# Side-chain preferences of an antibody Fv modelled against YbeY

A valine at the end of a helix marks this site on the bacterial endoribonuclease YbeY, offering a binder both a nonpolar side chain and an accessible backbone. All binding outcomes here are predictions, drawn from complexes that are themselves computed rather than measured.

Target: MREIFINPGRYEINVAALERLVDGILTCEGAPSKLRIEITYTDDSYIKKLNSRYLGRNYPTDCMCFILPDEARNREIADIYISYDRAVEQAKTRKETLDFELAILTAHGVLHAVGYGDDKLIEEKQEDYANRFFSTRTP

Starting Fv: VH: QVQLQQSGAELARPGASVKLSCKASGYTFTSDTIQWLKQRPGQGLEWIGAIQPILGITKFTQKFKDKATLTADKSSTTAYMQLSSLASEDSAVYYCARRSGILQIRKYWGQGTTLTVSS VL: QAVVTQESALTTSPGETVTLTCRSSTGAVTTSNYANWVQEKPDHLFTGLIGGTSNRAPGVPARFSGSLIGDKAALIITGAQTEDEAIYFCALFYSGVYVFGGGTKLTVL

Predicted complex (target, then binder):
Amino acid sequence: MREIFINPGRYEINVAALERLVDGILTCEGAPSKLRIEITYTDDSYIKKLNSRYLGRNYPTDCMCFILPDEARNREIADIYISYDRAVEQAKTRKETLDFELAILTAHGVLHAVGYGDDKLIEEKQEDYANRFFSTRTP
Amino acid sequence: QVQLQQSGAELARPGASVKLSCKASGYTFTSDTIQWLKQRPGQGLEWIGAIQPILGITKFTQKFKDKATLTADKSSTTAYMQLSSLASEDSAVYYCARRSGILQIRKYWGQGTTLTVSS
Amino acid sequence: QAVVTQESALTTSPGETVTLTCRSSTGAVTTSNYANWVQEKPDHLFTGLIGGTSNRAPGVPARFSGSLIGDKAALIITGAQTEDEAIYFCALFYSGVYVFGGGTKLTVL
Repeated sequence: MREIFINPGRYEINVAALERLVDGILTCEGAPSKLRIEITYTDDSYIKKLNSRYLGRNYPTDCMCFILPDEARNREIADIYISYDRAVEQAKTRKETLDFELAILTAHGVLHAVGYGDDKLIEEKQEDYANRFFSTRTP
Repeated sequence: QVQLQQSGAELARPGASVKLSCKASGYTFTSDTIQWLKQRPGQGLEWIGAIQPILGITKFTQKFKDKATLTADKSSTTAYMQLSSLASEDSAVYYCARRSGILQIRKYWGQGTTLTVSS
Repeated sequence: QAVVTQESALTTSPGETVTLTCRSSTGAVTTSNYANWVQEKPDHLFTGLIGGTSNRAPGVPARFSGSLIGDKAALIITGAQTEDEAIYFCALFYSGVYVFGGGTKLTVL
């Protein structure tokens, strides 16, 4: 069984809904059952530090992902960081709920961990998955 | 786009060491690894090992654990493989390839480096 | 340890569907083996086609597909073309390491 660990940090986040979204994406993409996903929601300041330390870039980004071995359990860990600040800005710009924009960014980060690059395909998939598996939007 | 440029052909004596390089350009995500493979003439591919270049985490097939050392320099986006205690069976073409994500797609490969270990 | 076995050679014609297979000595191939398919063309030109059993790499033609069939991973070329003449390697993942098959030489006449 996959392990999905969501660390909301100091933010109020619908952890259960995001867990269902992540599991839905991984199932549809054919990810193995021996996988651990860790998703941490944080601010632009922390992501900027990660981006600078590991990539030499001194500006924030929407998300970062690291793939790490877990030799004790004979599996891999995808360690994903998502900018809460970017979700807030996108919710204002797109006039969407914050919960839905967090779902979009979470899907984006998971799809990168799967192996998709930044192109039209990942953008189409993140929207489709959020609409299919993250149903906190009120009609 | 993404390219992997490998160092040039090497000629070495038995017992020596050699260090091969693989420079990545055209960048993507921190989730990538650089993987190394060996192909002897008329034979298939052998997977040597991989390095996550940002964190330096490595993994090796058991056969190569004492033969190969993998390192990376993230500032130059270059991965290195050092082969030690060279013998005639180490003569081969060595490839690097980039793995993207947990579904392990290896679209991009280097052009290969030919190593000849002369007796 | 694990051995990955492929057909040594297959021949097909333009327009035909051909299936290449990939067998594991340890048992049935599952999605946890992350079956990979790699094409080698002349002058050691390697290109990854499929990862994670069925995920097509960006820019790879739609005629290439991957799946599990019975106990094996499969690469299916639907409507083979003359430029598909190449050697095709399968790789399977076992506990952090990959094992490559011997490669299948595909001839398109």

Numbering runs sequentially along each chain, following no antibody scheme. The valine, target V114, initially meets heavy-chain L103 in CDR-H3, while CDR-H1 and CDR-H2 cover target Y54, L55 and the strand around F66. Each candidate is made from and compared with the reference, the best design so far.

## 1. Heavy-chain L55F/G101L and light-chain Y34H

Should heavy-chain L55F/G101L and light-chain Y34H be made, recognition is predicted to deteriorate sharply. In the reference, heavy-chain L55 rests against target Y54 and F66, heavy-chain G101 grazes target H112 to G115, and light-chain Y34 covers target P32. The candidate cannot be placed reliably, so no single edit can be blamed.

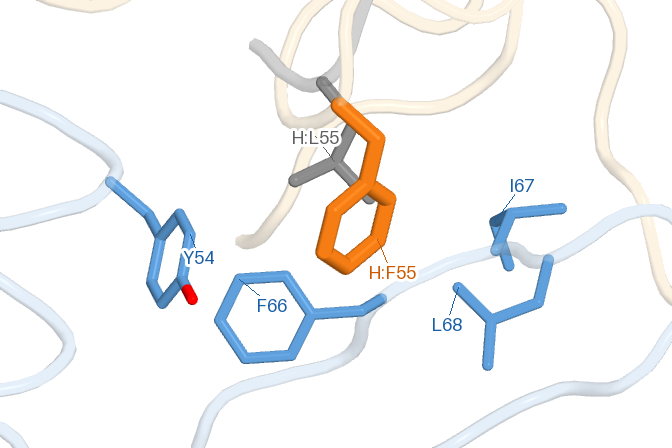
Heavy-chain L55F beside target Y54 and F66, with the old side chain gray, the new one orange and target residues blue. Dashes in these pictures mark polar contacts in a single prediction; only those that persist from model to model count as bonds in the text.

## 2. Heavy-chain G101V

Predicted affinity following heavy-chain G101V turns out far lower. This CDR-H3 edit alone leaves no dependable binding orientation. Glycine probably allows a close approach to target H112 to G115, or a backbone turn, that branched valine cannot reproduce.

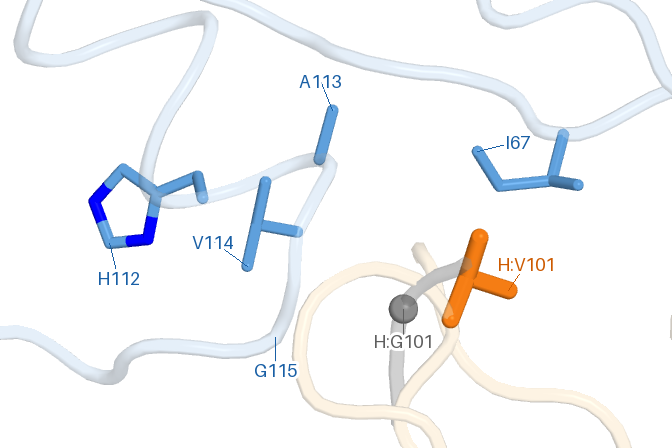
Heavy-chain G101V, laid onto the reference pose, near target H112 to G115.

## 3. Heavy-chain G101S/I102Y

The heavy-chain G101S/I102Y edits severely compromise modelled affinity. Heavy-chain I102 normally contacts target L35 and I67 and bonds to the backbone of target A113, but this candidate finds no convincing fit. Even serine may be too large to replace the glycine, or tyrosine may overfill the isoleucine's space.

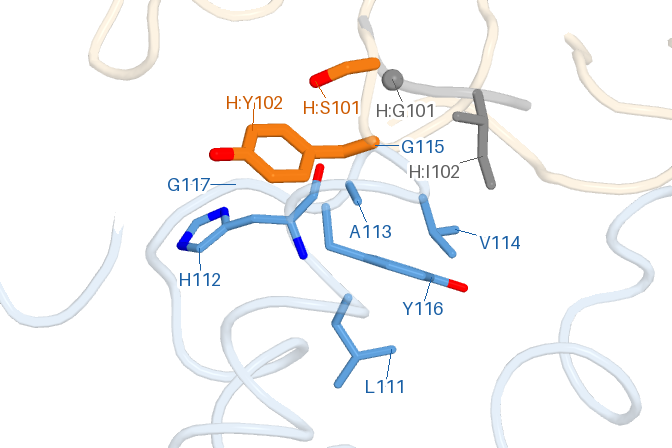
Heavy-chain G101S/I102Y, laid onto the reference pose, near target L111 to G117.

## 4. Heavy-chain S31A/I54W and light-chain G96L

Heavy-chain S31A/I54W with light-chain G96L, assessed against the target, gives a predicted gain in affinity and becomes the reference. In CDR-L3, a glycine that only skirts target N74 gives way to a leucine lying against target P69, E71 and R75, plausibly burying more surface. Heavy-chain A31 forms a backbone hydrogen bond with target C65, whereas serine leans on target I67. Heavy-chain W54 keeps the isoleucine's partners, target Y54 and L55. The three contributions cannot be separated.

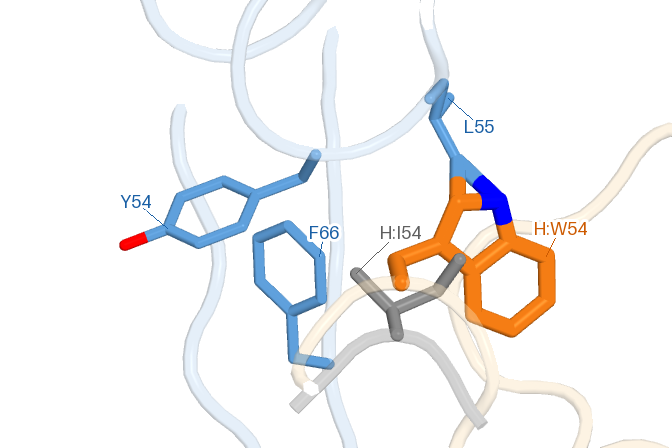
Heavy-chain I54W beside target Y54, L55 and F66.

## 5. Light-chain S95N

Should light-chain S95N be made, recognition is expected to improve. Serine in this CDR-L3 position hardly reaches target N74, whereas asparagine lies against it and forms a hydrogen bond, as suits a longer side chain with both donor and acceptor. CDR-H3 also adjusts: heavy-chain Q104 gains a hydrogen bond to target E76, while heavy-chain I102 loses one to target V114. The edit is carried forward.

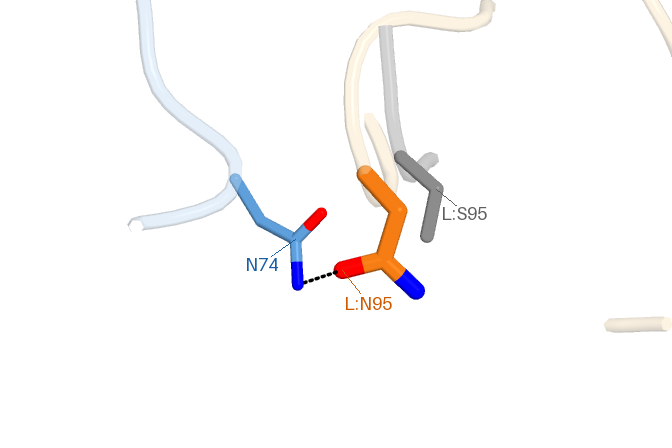
Light-chain S95N beside target N74.

## 6. Heavy-chain S100D and light-chain Y94I

Computed affinity following heavy-chain S100D and light-chain Y94I turns out much lower, with no trustworthy placement. Heavy-chain S100 sits against target G115, where a charge may be hard to accommodate. Light-chain Y94 has no stable target contact, so any effect there is probably indirect.

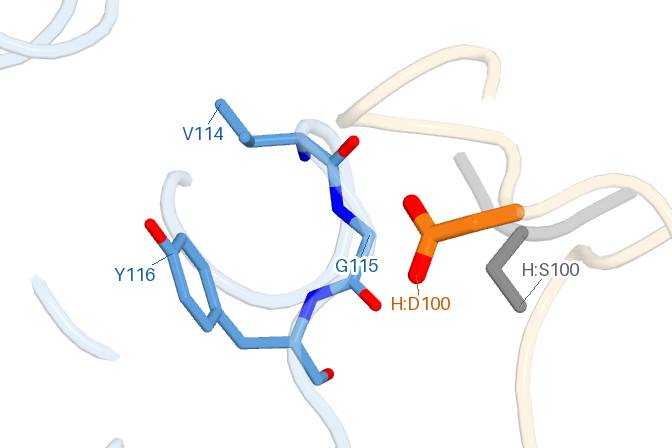
Heavy-chain S100D, laid onto the reference pose, near target V114, G115 and Y116.

## 7. Heavy-chain L103F and light-chain N55Y

Heavy-chain L103F and light-chain N55Y together compromise predicted affinity. The phenylalanine still meets target A31 and V114 but lacks the leucine's backbone bond to the latter. The tyrosine, in CDR-L2, trades a hydrogen bond to the backbone of target E29 for contact with target V114. Aromatic bulk seems a poor exchange for these bonds.

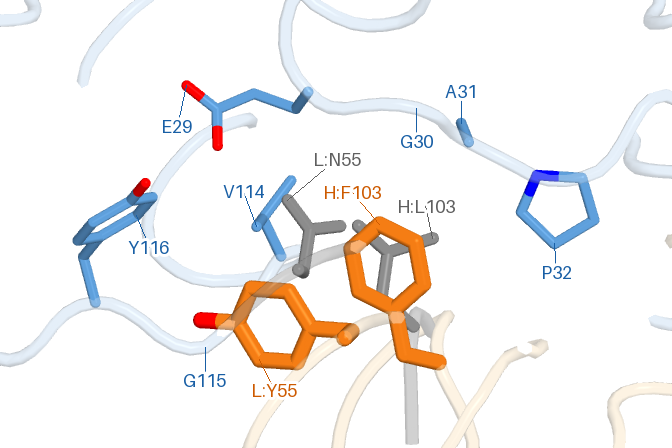
Heavy-chain L103F and light-chain N55Y near target E29, A31 and V114.

## 8. Heavy-chain S100D

Heavy-chain S100D, assessed alone, gives a loss in modelled affinity. Serine fits against target G115, but aspartate only brushes it, perhaps because a carboxylate is costly to remove from water. The loss is milder than in candidate 6, suggesting that light-chain Y94I adds harm there.

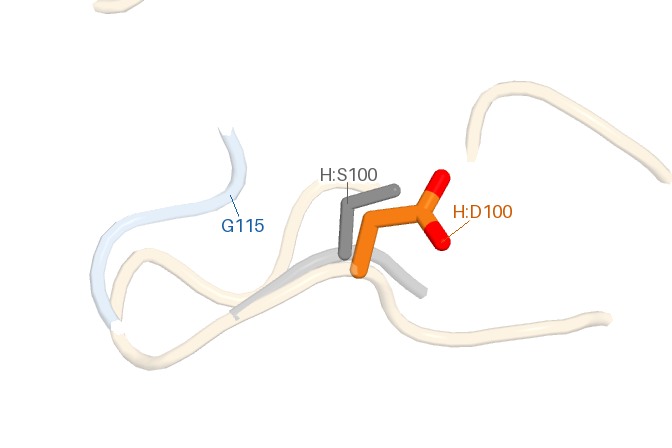
Heavy-chain S100D beside target G115.

## 9. Light-chain Y98K

Should light-chain Y98K be made, recognition is predicted to deteriorate. Neither residue steadily contacts the target from this CDR-L3 position, yet heavy-chain A31 and L55 lose packing along target C65 to I67. The tyrosine may support the arrangement of the loops, though its own contacts offer no explanation.

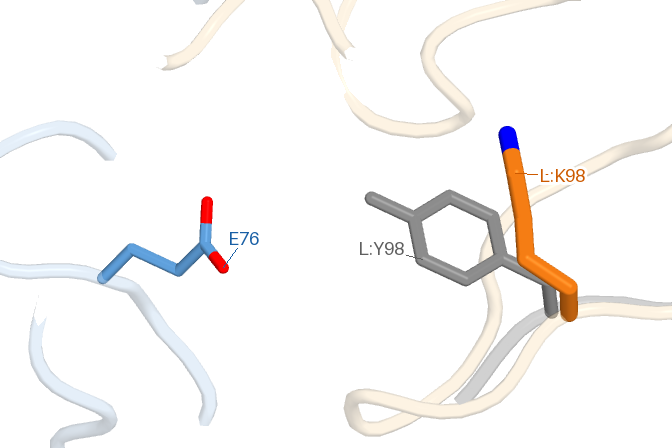
Light-chain Y98K with target E76.

## 10. Heavy-chain Y27N/W54I

Predicted affinity following heavy-chain Y27N/W54I turns out higher, and both edits enter the reference. The restored isoleucine meets target Y54 and L55, where tryptophan by now holds only the latter. In CDR-H1, asparagine gives up the tyrosine's faint contact with target D118. Heavy-chain I102 also regains its backbone bond to target V114, although heavy-chain Q104 loses its bond to target E76. Either edit could drive the gain.

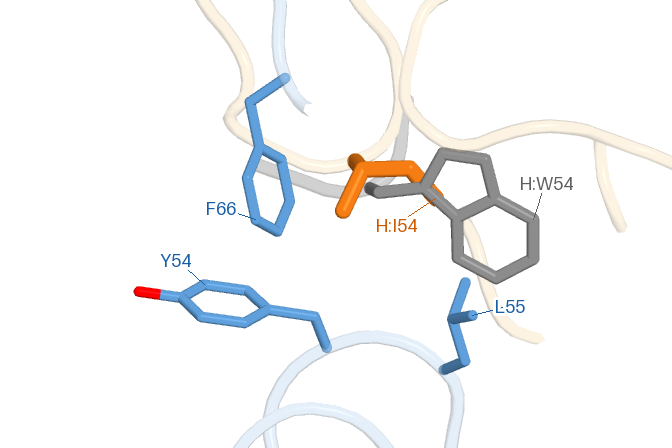
Heavy-chain W54I beside target Y54, L55 and F66.

## 11. Heavy-chain A31S and light-chain S32D

Heavy-chain A31S and light-chain S32D leave computed affinity about the same, and neither is retained. In CDR-L1, aspartate turns a glancing contact into packing along target P32 to K34, with hydrogen bonds to target S33 and K34. Heavy-chain S31, however, lacks the alanine's backbone bond to target C65. A gain and a loss may cancel.

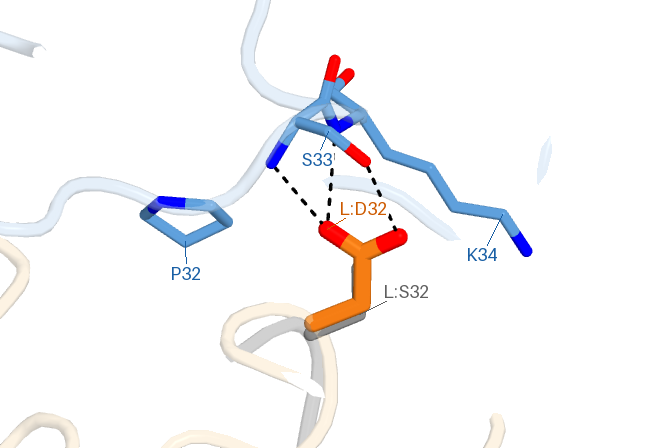
Light-chain S32D beside target P32, S33 and K34.

## 12. Heavy-chain N27Y/Q52N/S100D

Heavy-chain N27Y/Q52N/S100D, assessed against the target, gives a large predicted loss in affinity. The tyrosine merely grazes target H112 and D118, the shorter CDR-H2 amide remains marginal near target I67, and the aspartate still meets target G115. Light-chain T31 loses target P32, but these modest changes do not explain so large a decline.

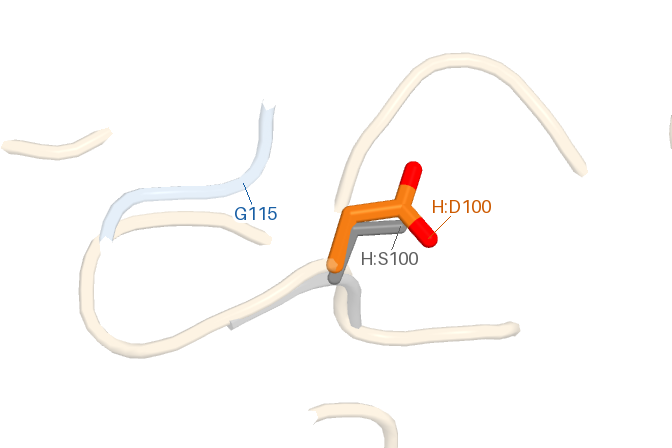
Heavy-chain S100D beside target G115.

## 13. Heavy-chain N27Y/Q52N and light-chain Y94I

Should heavy-chain N27Y/Q52N and light-chain Y94I be made, recognition is expected to deteriorate. None of the new residues engages the target consistently, and the slight contact of heavy-chain Q52 with target F66 and I67 disappears. Light-chain N95 also loses its packing against target N74, possibly because changing its neighbour reshapes CDR-L3.

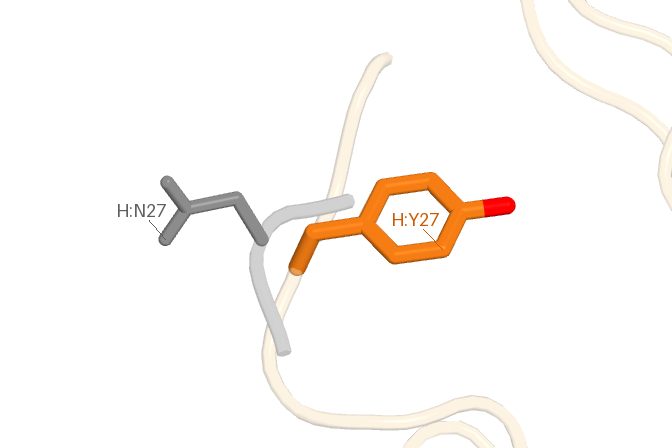
Heavy-chain N27Y, with no target residue near enough to draw.

## 14. Heavy-chain L103H and light-chain T31D/S32T

Modelled affinity following heavy-chain L103H and light-chain T31D/S32T turns out far lower. Histidine bonds to the backbone of target E29 but forfeits the leucine's packing and backbone bond with target V114, to which heavy-chain I102 also loses its bond. New light-chain contacts with target S33 and K34 do not compensate. A polar ring on a nonpolar patch is the likeliest cause, though it is not isolated.

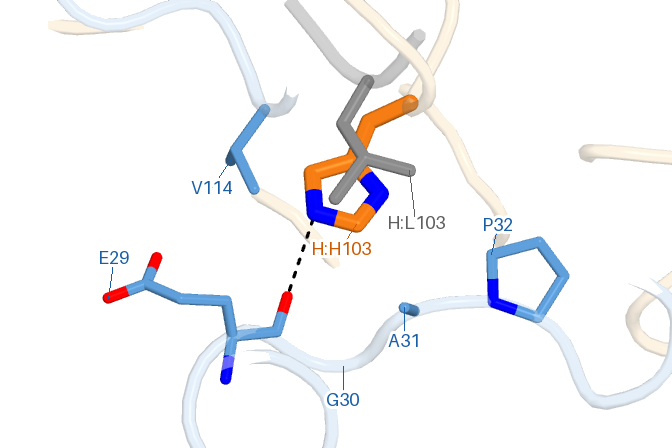
Heavy-chain L103H near target E29, A31 and V114.

## 15. Heavy-chain N27Y/S100D

The heavy-chain N27Y/S100D edits compromise predicted affinity. Tyrosine gains contact with target Y59, but aspartate loosens the fit against target G115, as in candidate 8. The steeper fall in candidate 12 suggests that heavy-chain Q52N carries its own cost in that combination.

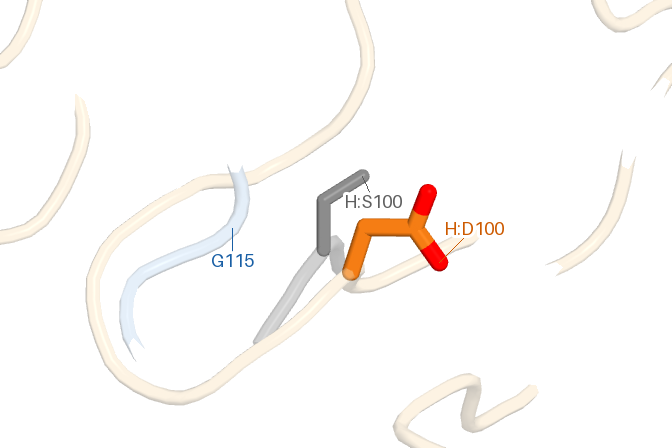
Heavy-chain S100D beside target G115.

## The resulting design and what the predictions favor

Candidate 10 is best overall and is predicted to bind far better than the start, through a confidently modelled interface. It carries heavy-chain Y27N/S31A and light-chain S95N/G96L.

Final Fv: VH: QVQLQQSGAELARPGASVKLSCKASGNTFTADTIQWLKQRPGQGLEWIGAIQPILGITKFTQKFKDKATLTADKSSTTAYMQLSSLASEDSAVYYCARRSGILQIRKYWGQGTTLTVSS VL: QAVVTQESALTTSPGETVTLTCRSSTGAVTTSNYANWVQEKPDHLFTGLIGGTSNRAPGVPARFSGSLIGDKAALIITGAQTEDEAIYFCALFYNLVYVFGGGTKLTVL

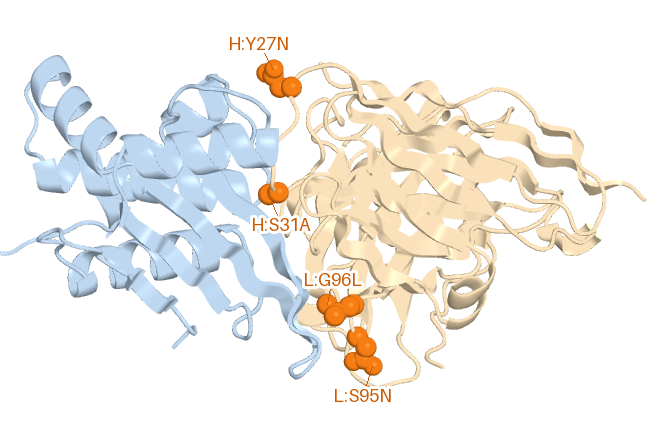
The final complex, with the target pale blue, the binder pale orange and side chains that differ from the start as orange spheres.

The predictions favor a CDR-H3 whose backbone bonds to target A113 and V114, with small, uncharged heavy-chain S100 and G101 followed by aliphatic I102 and L103. Heavy-chain T30 and A31 bond to target C65, and aliphatic heavy-chain I54 and L55 cover target Y54, L55 and F66. Heavy-chain K59 and R99, never varied, supply positive charges for target E71 and E76.

On the light chain, an amide at position 95 facing target N74 is the one individually supported gain. Light-chain L96 and heavy-chain N27 and A31 are favored only as parts of combinations.

The predictions disfavor bulk at heavy-chain 101, aspartate at heavy-chain 100 and lysine at light-chain 98. On evidence from combined edits, they also argue against rings at heavy-chain 103, shortening heavy-chain Q52 and replacing light-chain Y94 with isoleucine. A residue with little target contact is not necessarily free to change.